Reading a nanobody interface against a DinB-like protein

An aspartate sits in a loop of the target, a bacterial DinB-like domain-containing protein, at a site where acidic side chains mingle with aromatic ones. The binder is a nanobody with three variable loops, CDR1 to CDR3. Every structure and outcome here is predicted by a model, not measured in an experiment.

Target sequence: MQSIDLIRDNLKKSRDRVLARVEEMREHCTVFPTPKGGSHTLWVLGHLAYIEALVVRQFMMGEPNPLAEWEEVFDGADVSGDISRFPPFEQVLAKCREVRESTVRLLDSLSEDALDRPSAKIPAGFEDTFGTYRLCLQYVADHWYMHRGQLADARRAAGLERIWL

Starting binder: EVQLVESGGRLVRTGGSLRLSCAASGDTSSIEKNGWFRQAPGKEREVVAEIRRITQRTWHADFVKGRFTISRDNAKNTVYLQMNSLKPEDTAVYYCAAILATSSATQYTHWGQGTQVTVSS

The two are predicted to dock like this:
């Protein structure tokens, strides 16, 4: 198995596992994970899409972030704010699917040795995280899994059955 | 596995400036957001400012806007709070904090021990 095939498999598995939990929360997507607020499921969904677009399109490829307009809502410092700021769940989900389709098309166009190419435009100090195509694509898969705890907390707050992520 | 150590708190005069530092060590790649909090005697701990690790987007509480600035040096994994135009009301213990993307909790889970800032009249 080549590294690119493993990366493709990791991207699919991490997204499918986490997204299934997000979709179960469709009717509860703005339920805060704690009484004091926090990252609700709708924010997590949009944030995952926003970061994937940022890392793959801007950091890795040097393109403008196609979701730049989402920065305030889906990567803002305060996520406990006014829920009217958020687009509807179905709009966010559709955009998340578009971003992943774009990532998959890009990945399908890459050769194995392209994974070691330097990323085009990364923030200073992130060479060990985003410095190559390989690192960027691995980060996206890892990042999907990083939010499992927030999703579990939101699910519990909504009164749904406990699950393992 | 993430440790936070604050430094730089001291006595300053009204109108003075001070820069606090927070050095992060351990599994710093799991940090999603850093924050500065403060707690005055007899009051609840309150958020002063926040910063996202990767994008460096910031938020500042209204009571410090225009006076305090949070920033982050990603290569050093160090968060700063530049405090200008200090008032006696800013006297508090200042805490550095982090929230991890991997945490099951959605509130700040990692805290430093605090650094005392005292603003004299």
């Amino acid at each position: 198995m080549q590294s690119i095939d493993l990366i493709r498999d990791n991207l699919k598995k991490s997204r499918d596992r986490v997204l299934a939990r997000v979709e179960e929360m469709r009717e509860h997507c703005t339920v805060f994970p704690t009484p004091k607020g926090g990252s609700h499921t709708l924010w997590v969904l949009g944030h995952l899409a926003y970061i994937e677009a940022l890392v793959v399109r801007q950091f890795m490829m040097g393109e403008p972030n196609p979701l730049a307009e989402w920065e305030e809502v889906f990567d803002g410092a305060d996520v406990s704010g006014d829920i009217s700021r958020f687009p509807p769940f179905e709009q966010v989900l559709a955009k998340c699917r578009e971003v992943r389709e774009s990532t998959v098309r890009l990945l399908d166009s890459l050769s194995e040795d392209a994974l070691d190419r330097p990323s085009a435009k990364i923030p200073a100090g992130f060479e060990d995280t985003f410095g190559t195509y390989r690192l960027c694509l691995q980060y996206v898969a890892d990042h999907w899994y990083m939010h499992r705890g927030q999703l579990a907390d939101a699910r519990r707050a909504a009164g749904l059955e406990r699950i393992w992520l | 596995e993430v440790q936070l150590v604050e430094s730089g708190g001291r006595l300053v005069r009204t109108g003075g400036s001070l820069r606090l530092s927070c050095a992060a060590s351990g599994d710093t790649s799991s940090i999603e957001k850093n924050g500065w909090f403060r707690q005055a005697p007899g009051k609840e701990r309150e958020v002063v400012a926040e910063i996202r690790r990767i994008t460096q987007r910031t938020w500042h509480a209204d009571f410090v806007k225009g006076r305090f600035t949070i920033s982050r040096d990603n290569a050093k994994n160090t968060v700063y709070l530049q405090m200008n135009s200090l008032k006696p009301e800013d006297t508090a213990v200042y805490y550095c904090a982090a929230i991890l993307a991997t945490s099951s909790a959605t509130q700040y889970t990692h805290w430093g021990q605090g650094t005392q800032v005292t603003v004299s009249s």

Numbering runs sequentially along each chain and follows no antibody scheme. Each candidate makes its substitutions in the running best, initially the starting binder.

1. If we change arginine 57 to threonine and serine 103 to leucine, does the binder hold the target any differently? Yes, it is predicted to lose hold. Arg57 in CDR2 forms salt bridges with target Glu71 and Glu72, which neutral threonine cannot do, while Ser103 in CDR3 only grazes the target. Lost charge pairing may matter, but the candidate has no reliable structure to check.

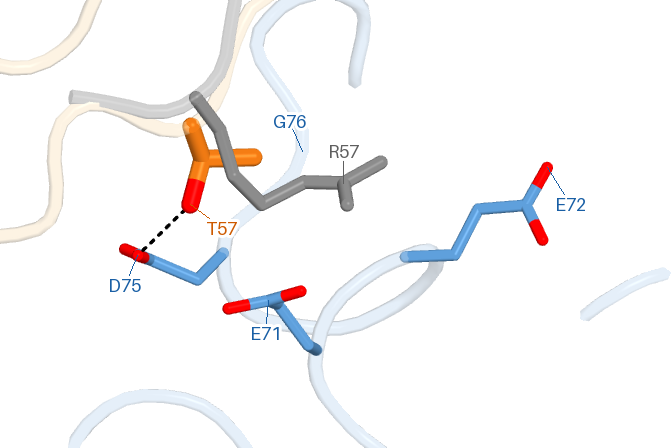
Arginine 57 to threonine, with the old side chain gray, the new one orange, and target Glu71, Glu72 and Asp75 blue. These views use one predicted model apiece and draw its polar contacts as dashes; the text counts only contacts that most of the models share.

2. Would changing glutamate 32 to lysine and glutamate 50 to valine let the binder outcompete the running best? No, it is predicted to lose. Glu32 in CDR1 hydrogen-bonds to target Gln150, and Glu50 in CDR2 brushes target Ala77. Reversing a charge could disturb that bond, though the new pose is too uncertain to tell.

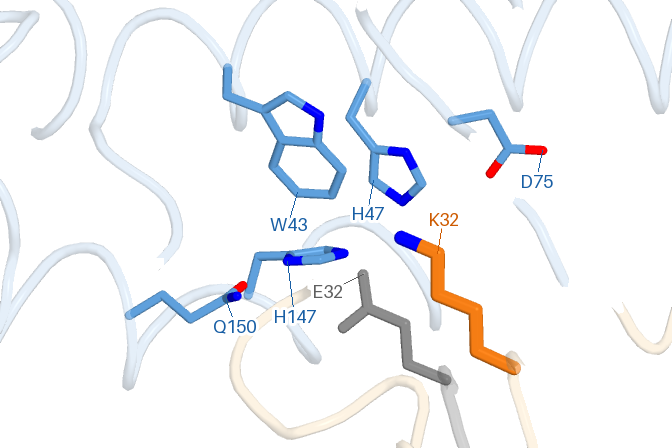
Glutamate 32 to lysine, near target His47, Asp75, His147 and Gln150.

3. Does changing threonine 106 to leucine and glutamine 107 to tryptophan leave the target bound more firmly? No, about as firmly in the prediction, so the starting binder stays. In CDR3, position 106 trades target Pro33 and Gln150 for Gly38 and Val79, and Trp107 rests against target Lys36. Binder Arg57 loses its salt bridge to target Glu72, so gains and losses may cancel.

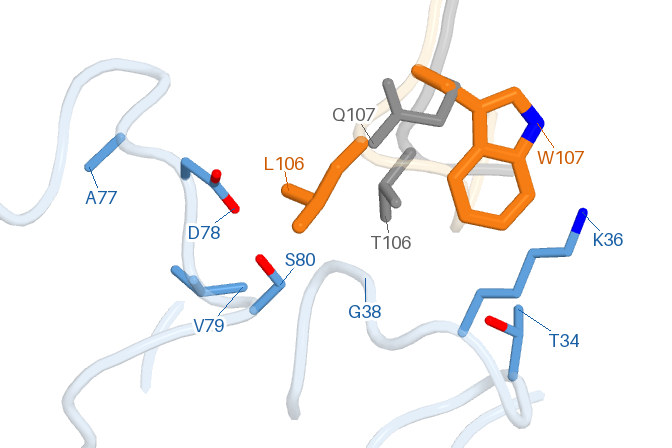
Threonine 106 to leucine and glutamine 107 to tryptophan, with the old binder overlaid on the new pose, near target Lys36, Gly38 and Val79.

4. If we change serine 29 to tyrosine and serine 103 to aspartate, does the grip change? Yes, the predicted hold is far better, and both substitutions carry forward. Ser29 in CDR1 has no steady partner, whereas the larger tyrosine reaches target Met146, a good match for an aromatic ring. Asp103 gains a backbone hydrogen bond to target Gln150. Either substitution could be responsible.

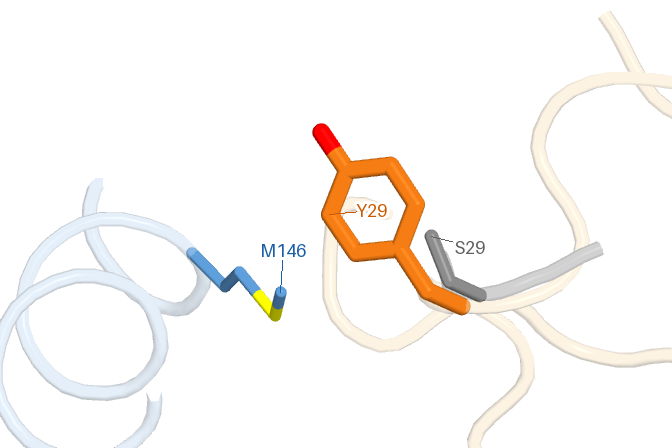
Serine 29 to tyrosine, beside target Met146.

5. Would a candidate with alanine 101 to isoleucine beat the running best? No, it is expected to lose. This CDR3 residue keeps its contacts with target Met146 and Gln150 and adds His147, but neighbouring binder Thr102 comes off Met146. The bulkier side chain may be nudging the loop out of place.

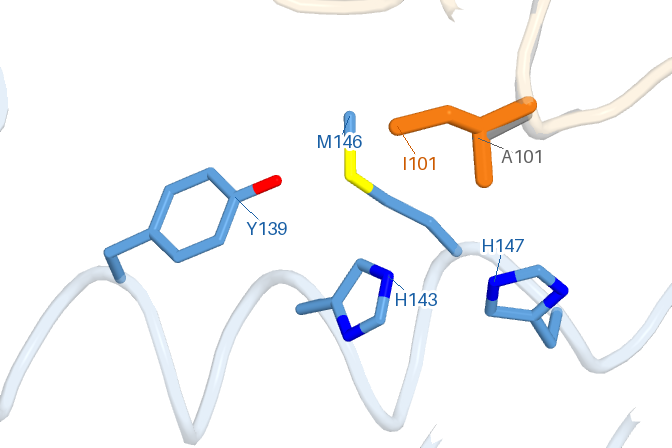
Alanine 101 to isoleucine, near target His143, Met146 and His147.

6. Is the target held more firmly after changing arginine 52 to glutamine and aspartate 103 to isoleucine? No, far less firmly in the model. Arg52 in CDR2 forms a salt bridge with target Asp75 and bonds to its backbone, while glutamine hardly reaches it. Ile103 loses the backbone bond to target Gln150. Both loops give up contacts, and the cost cannot be divided between them.

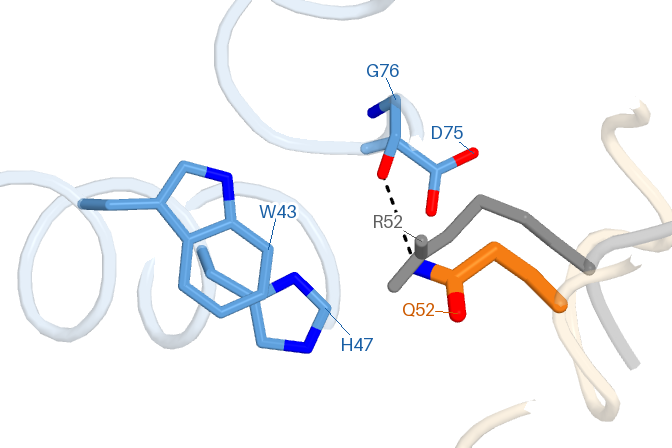
Arginine 52 to glutamine, near target Trp43, Asp75 and Gly76.

7. If we change only aspartate 103 to histidine, does the binder hold on differently? Yes, its predicted hold weakens. His103 finds no steady partner, the bond to target Gln150 disappears, and binder Ser104 loses its hydrogen bond to target Asp153. Since Asp103 bonds through its backbone, its side chain probably helps indirectly, by shaping the loop.

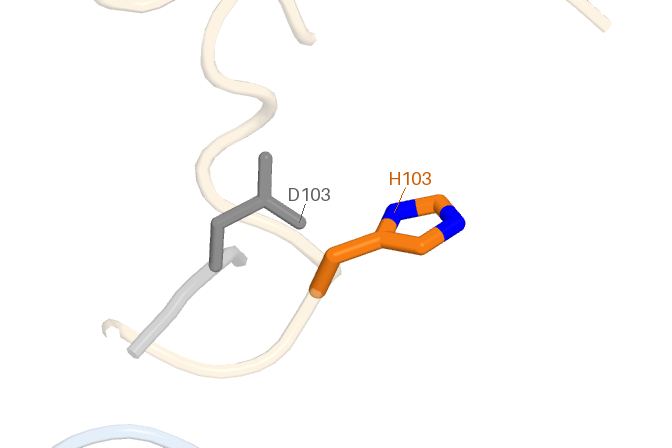
Aspartate 103 to histidine, with no target residue close enough to draw.

8. Would arginine 57 to glutamine with serine 104 to glutamate outcompete the running best? No, the prediction has it losing. Gln57 hydrogen-bonds to target Glu71 but gives up the salt bridges to Glu71 and Glu72. Glu104 puts a negative charge beside target Asp153, where serine offers a hydrogen bond. Both changes seem poorly suited to an acidic surface.

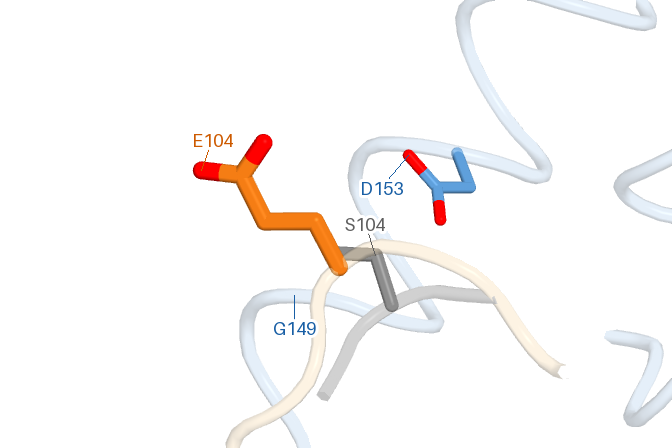
Serine 104 to glutamate, with the old binder overlaid on the new pose, near target Gly149 and Asp153.

9. Does changing arginine 53 to valine and threonine 106 to arginine bind the target more firmly? Yes, more firmly by prediction, and both carry forward. Val53 in CDR2 keeps the contact with target Phe126. Thr106 rests only on target Gly38, while the longer arginine also reaches Ser39 and Trp43 and hydrogen-bonds to the Gly76 backbone. That reach is a plausible explanation, but valine's share is not isolated.

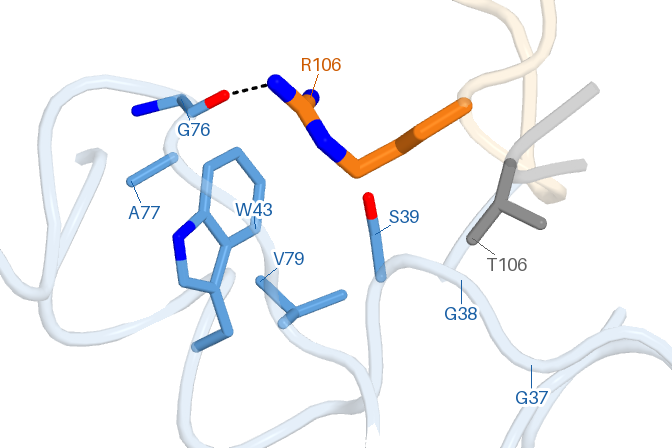
Threonine 106 to arginine, near target Gly38, Ser39, Trp43 and Gly76.

10. If we change arginine 52 to isoleucine, is the hold any different? Yes, it is predicted to improve, and Ile52 is kept. The salt bridge to target Asp75 goes, and isoleucine lies along Asp75, Gly76 and Ala77 instead. Binder Lys33 gains a salt bridge to target Asp78, and binder Ile54 meets target Ile51 and Leu54. A compact nonpolar side chain may let its neighbours settle closer, outweighing the lost charge pairing.

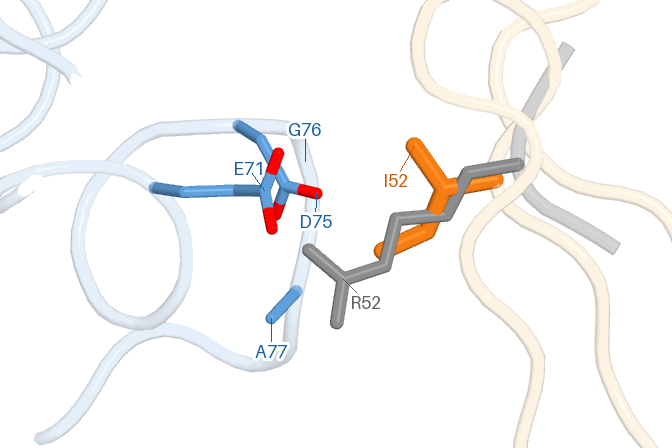
Arginine 52 to isoleucine, beside target Asp75, Gly76 and Ala77.

11. Would arginine 57 to serine with arginine 106 to glycine win against the running best? No, it is expected to lose. Arg57, now paired with target Asp75 and lying against Glu71 and Glu72, gives way to a serine that only hydrogen-bonds to Glu71. Gly106, lacking a side chain, abandons target Gly38, Trp43 and Val79 and the bonds to the Gly76 and Ala77 backbones. Lost reach and positive charge probably both count.

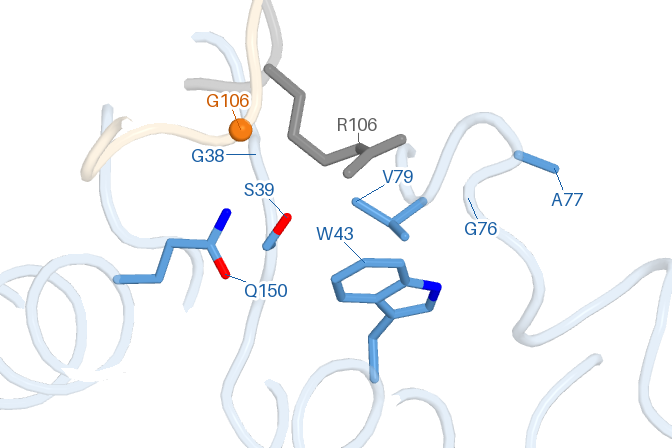
Arginine 106 to glycine, near target Ser39, Trp43, Gly76 and Val79.

12. Is the target bound more firmly with isoleucine 54 to glutamine and arginine 106 to glutamate? No, less firmly in the model. Ile54 in CDR2 nestles among target Ile51, Leu54, Phe59, Phe130 and Tyr139, a hydrophobic patch where polar glutamine retains only Ile51 and a hydrogen bond to Tyr139. Glu106 just skims target Gly38 and cannot donate arginine's hydrogen bonds. Either loss could explain the result.

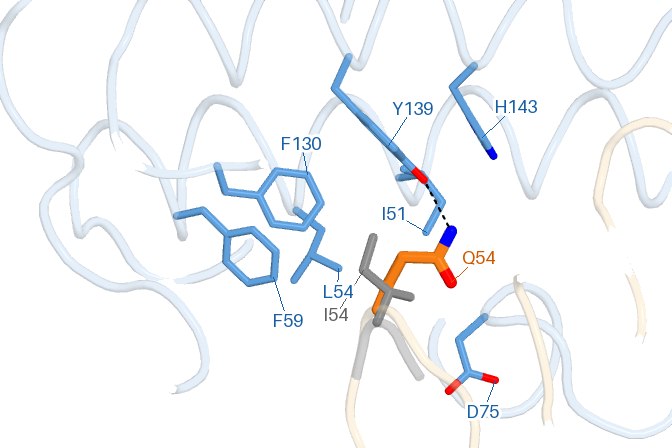
Isoleucine 54 to glutamine, among target Ile51, Leu54, Phe59, Phe130 and Tyr139.

13. If we change threonine 55 to histidine and glutamine 56 to phenylalanine, does the grip differ? Yes, it is predicted to be far weaker. Phe56 settles against target Pro123 and Phe126, but His55 loses threonine's hydrogen bond to target Asp75 and its contact with Tyr50. Binder Ile54 also leaves target Tyr139, suggesting that the added rings unseat CDR2.

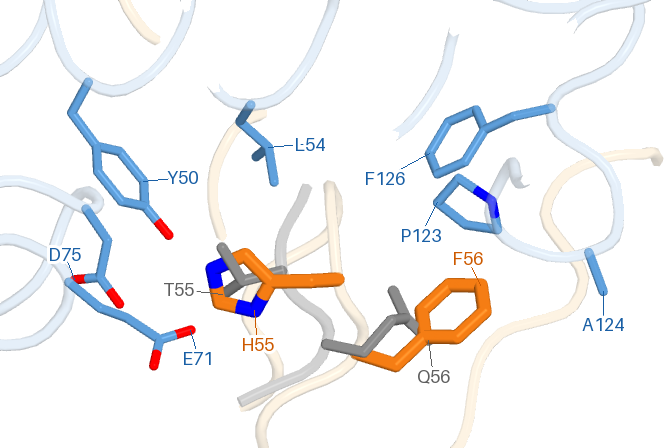
Threonine 55 to histidine and glutamine 56 to phenylalanine, near target Tyr50, Asp75, Pro123 and Phe126.

14. Would isoleucine 52 to asparagine with arginine 57 to threonine outcompete the running best? No, it is predicted to lose by a wide margin. Asn52 hydrogen-bonds to target Asp75, and Thr57 to target Glu71. These bonds apparently cannot replace isoleucine's fit and arginine's salt bridge. The contacts that binder Lys33 and Ile54 gain with Ile52 also vanish.

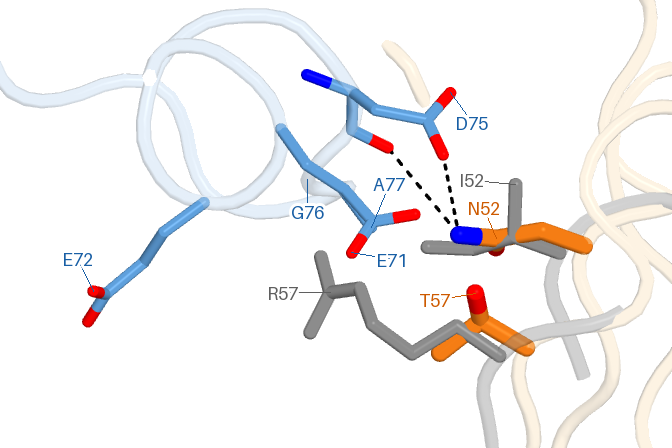
Isoleucine 52 to asparagine and arginine 57 to threonine, near target Glu71, Glu72, Asp75 and Ala77.

15. Does changing tyrosine 29 to phenylalanine and isoleucine 52 to lysine leave the target held more firmly? No, far less firmly by prediction. Phe29 still lies against target Tyr139 and Met146 but has no hydroxyl to bond with Asp142. Lys52 forms a salt bridge with target Asp75, yet binder Lys33 and Ile54 lose the same contacts as with asparagine. This fits a preference for a nonpolar residue at 52, although the missing hydroxyl may contribute.

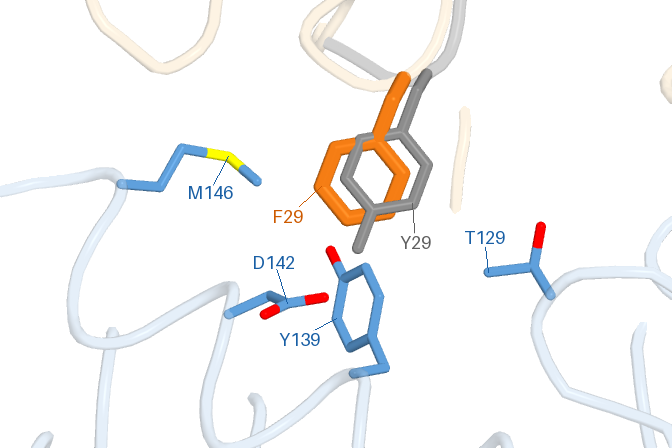
Tyrosine 29 to phenylalanine, near target Tyr139, Asp142 and Met146.

The best design overall is candidate 10, predicted to bind far better than the start. It carries Tyr29, Ile52, Val53, Asp103 and Arg106.

Final binder: EVQLVESGGRLVRTGGSLRLSCAASGDTYSIEKNGWFRQAPGKEREVVAEIIVITQRTWHADFVKGRFTISRDNAKNTVYLQMNSLKPEDTAVYYCAAILATDSARQYTHWGQGTQVTVSS

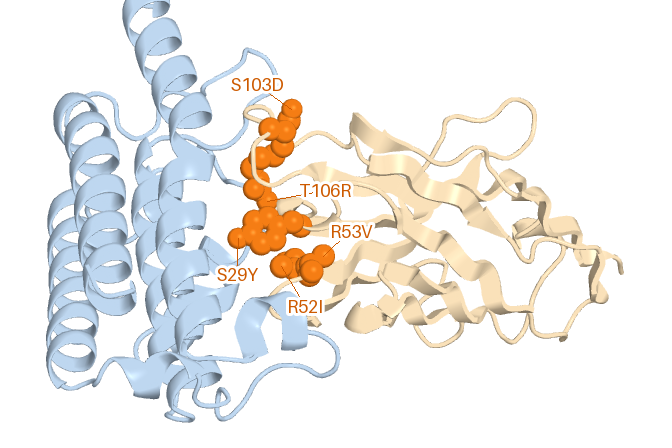
The whole final complex, with the target pale blue, the binder pale orange, and side chains that differ from the start as orange spheres.

What does this target want? In CDR2, the predictions favor nonpolar Ile52 along the target's Asp75 loop and Ile54 in its hydrophobic patch, with Val53 sufficient against target Phe126. Beside them, they favor a small hydroxyl-bearing residue at 55 and arginine at 57, facing target Asp75 and the nearby glutamates.

In CDR1, the favored design sets Tyr29 against target Met146 and Asp142 and pairs Lys33 with target Asp78. In CDR3, it keeps a small Ala101, has Asp103 and Ser104 at target Gln150 and Asp153, and extends Arg106 toward target Trp43 and the Gly76 backbone. Only binder positions 52, 101 and 103 are tested alone, so the other preferences are less certain.

The predictions argue against negative charge at binder positions 104 and 106, extra bulk at 55 and 101, shorter side chains at 57, and polar residues at 52 and 54, even when these offer a new hydrogen bond or salt bridge.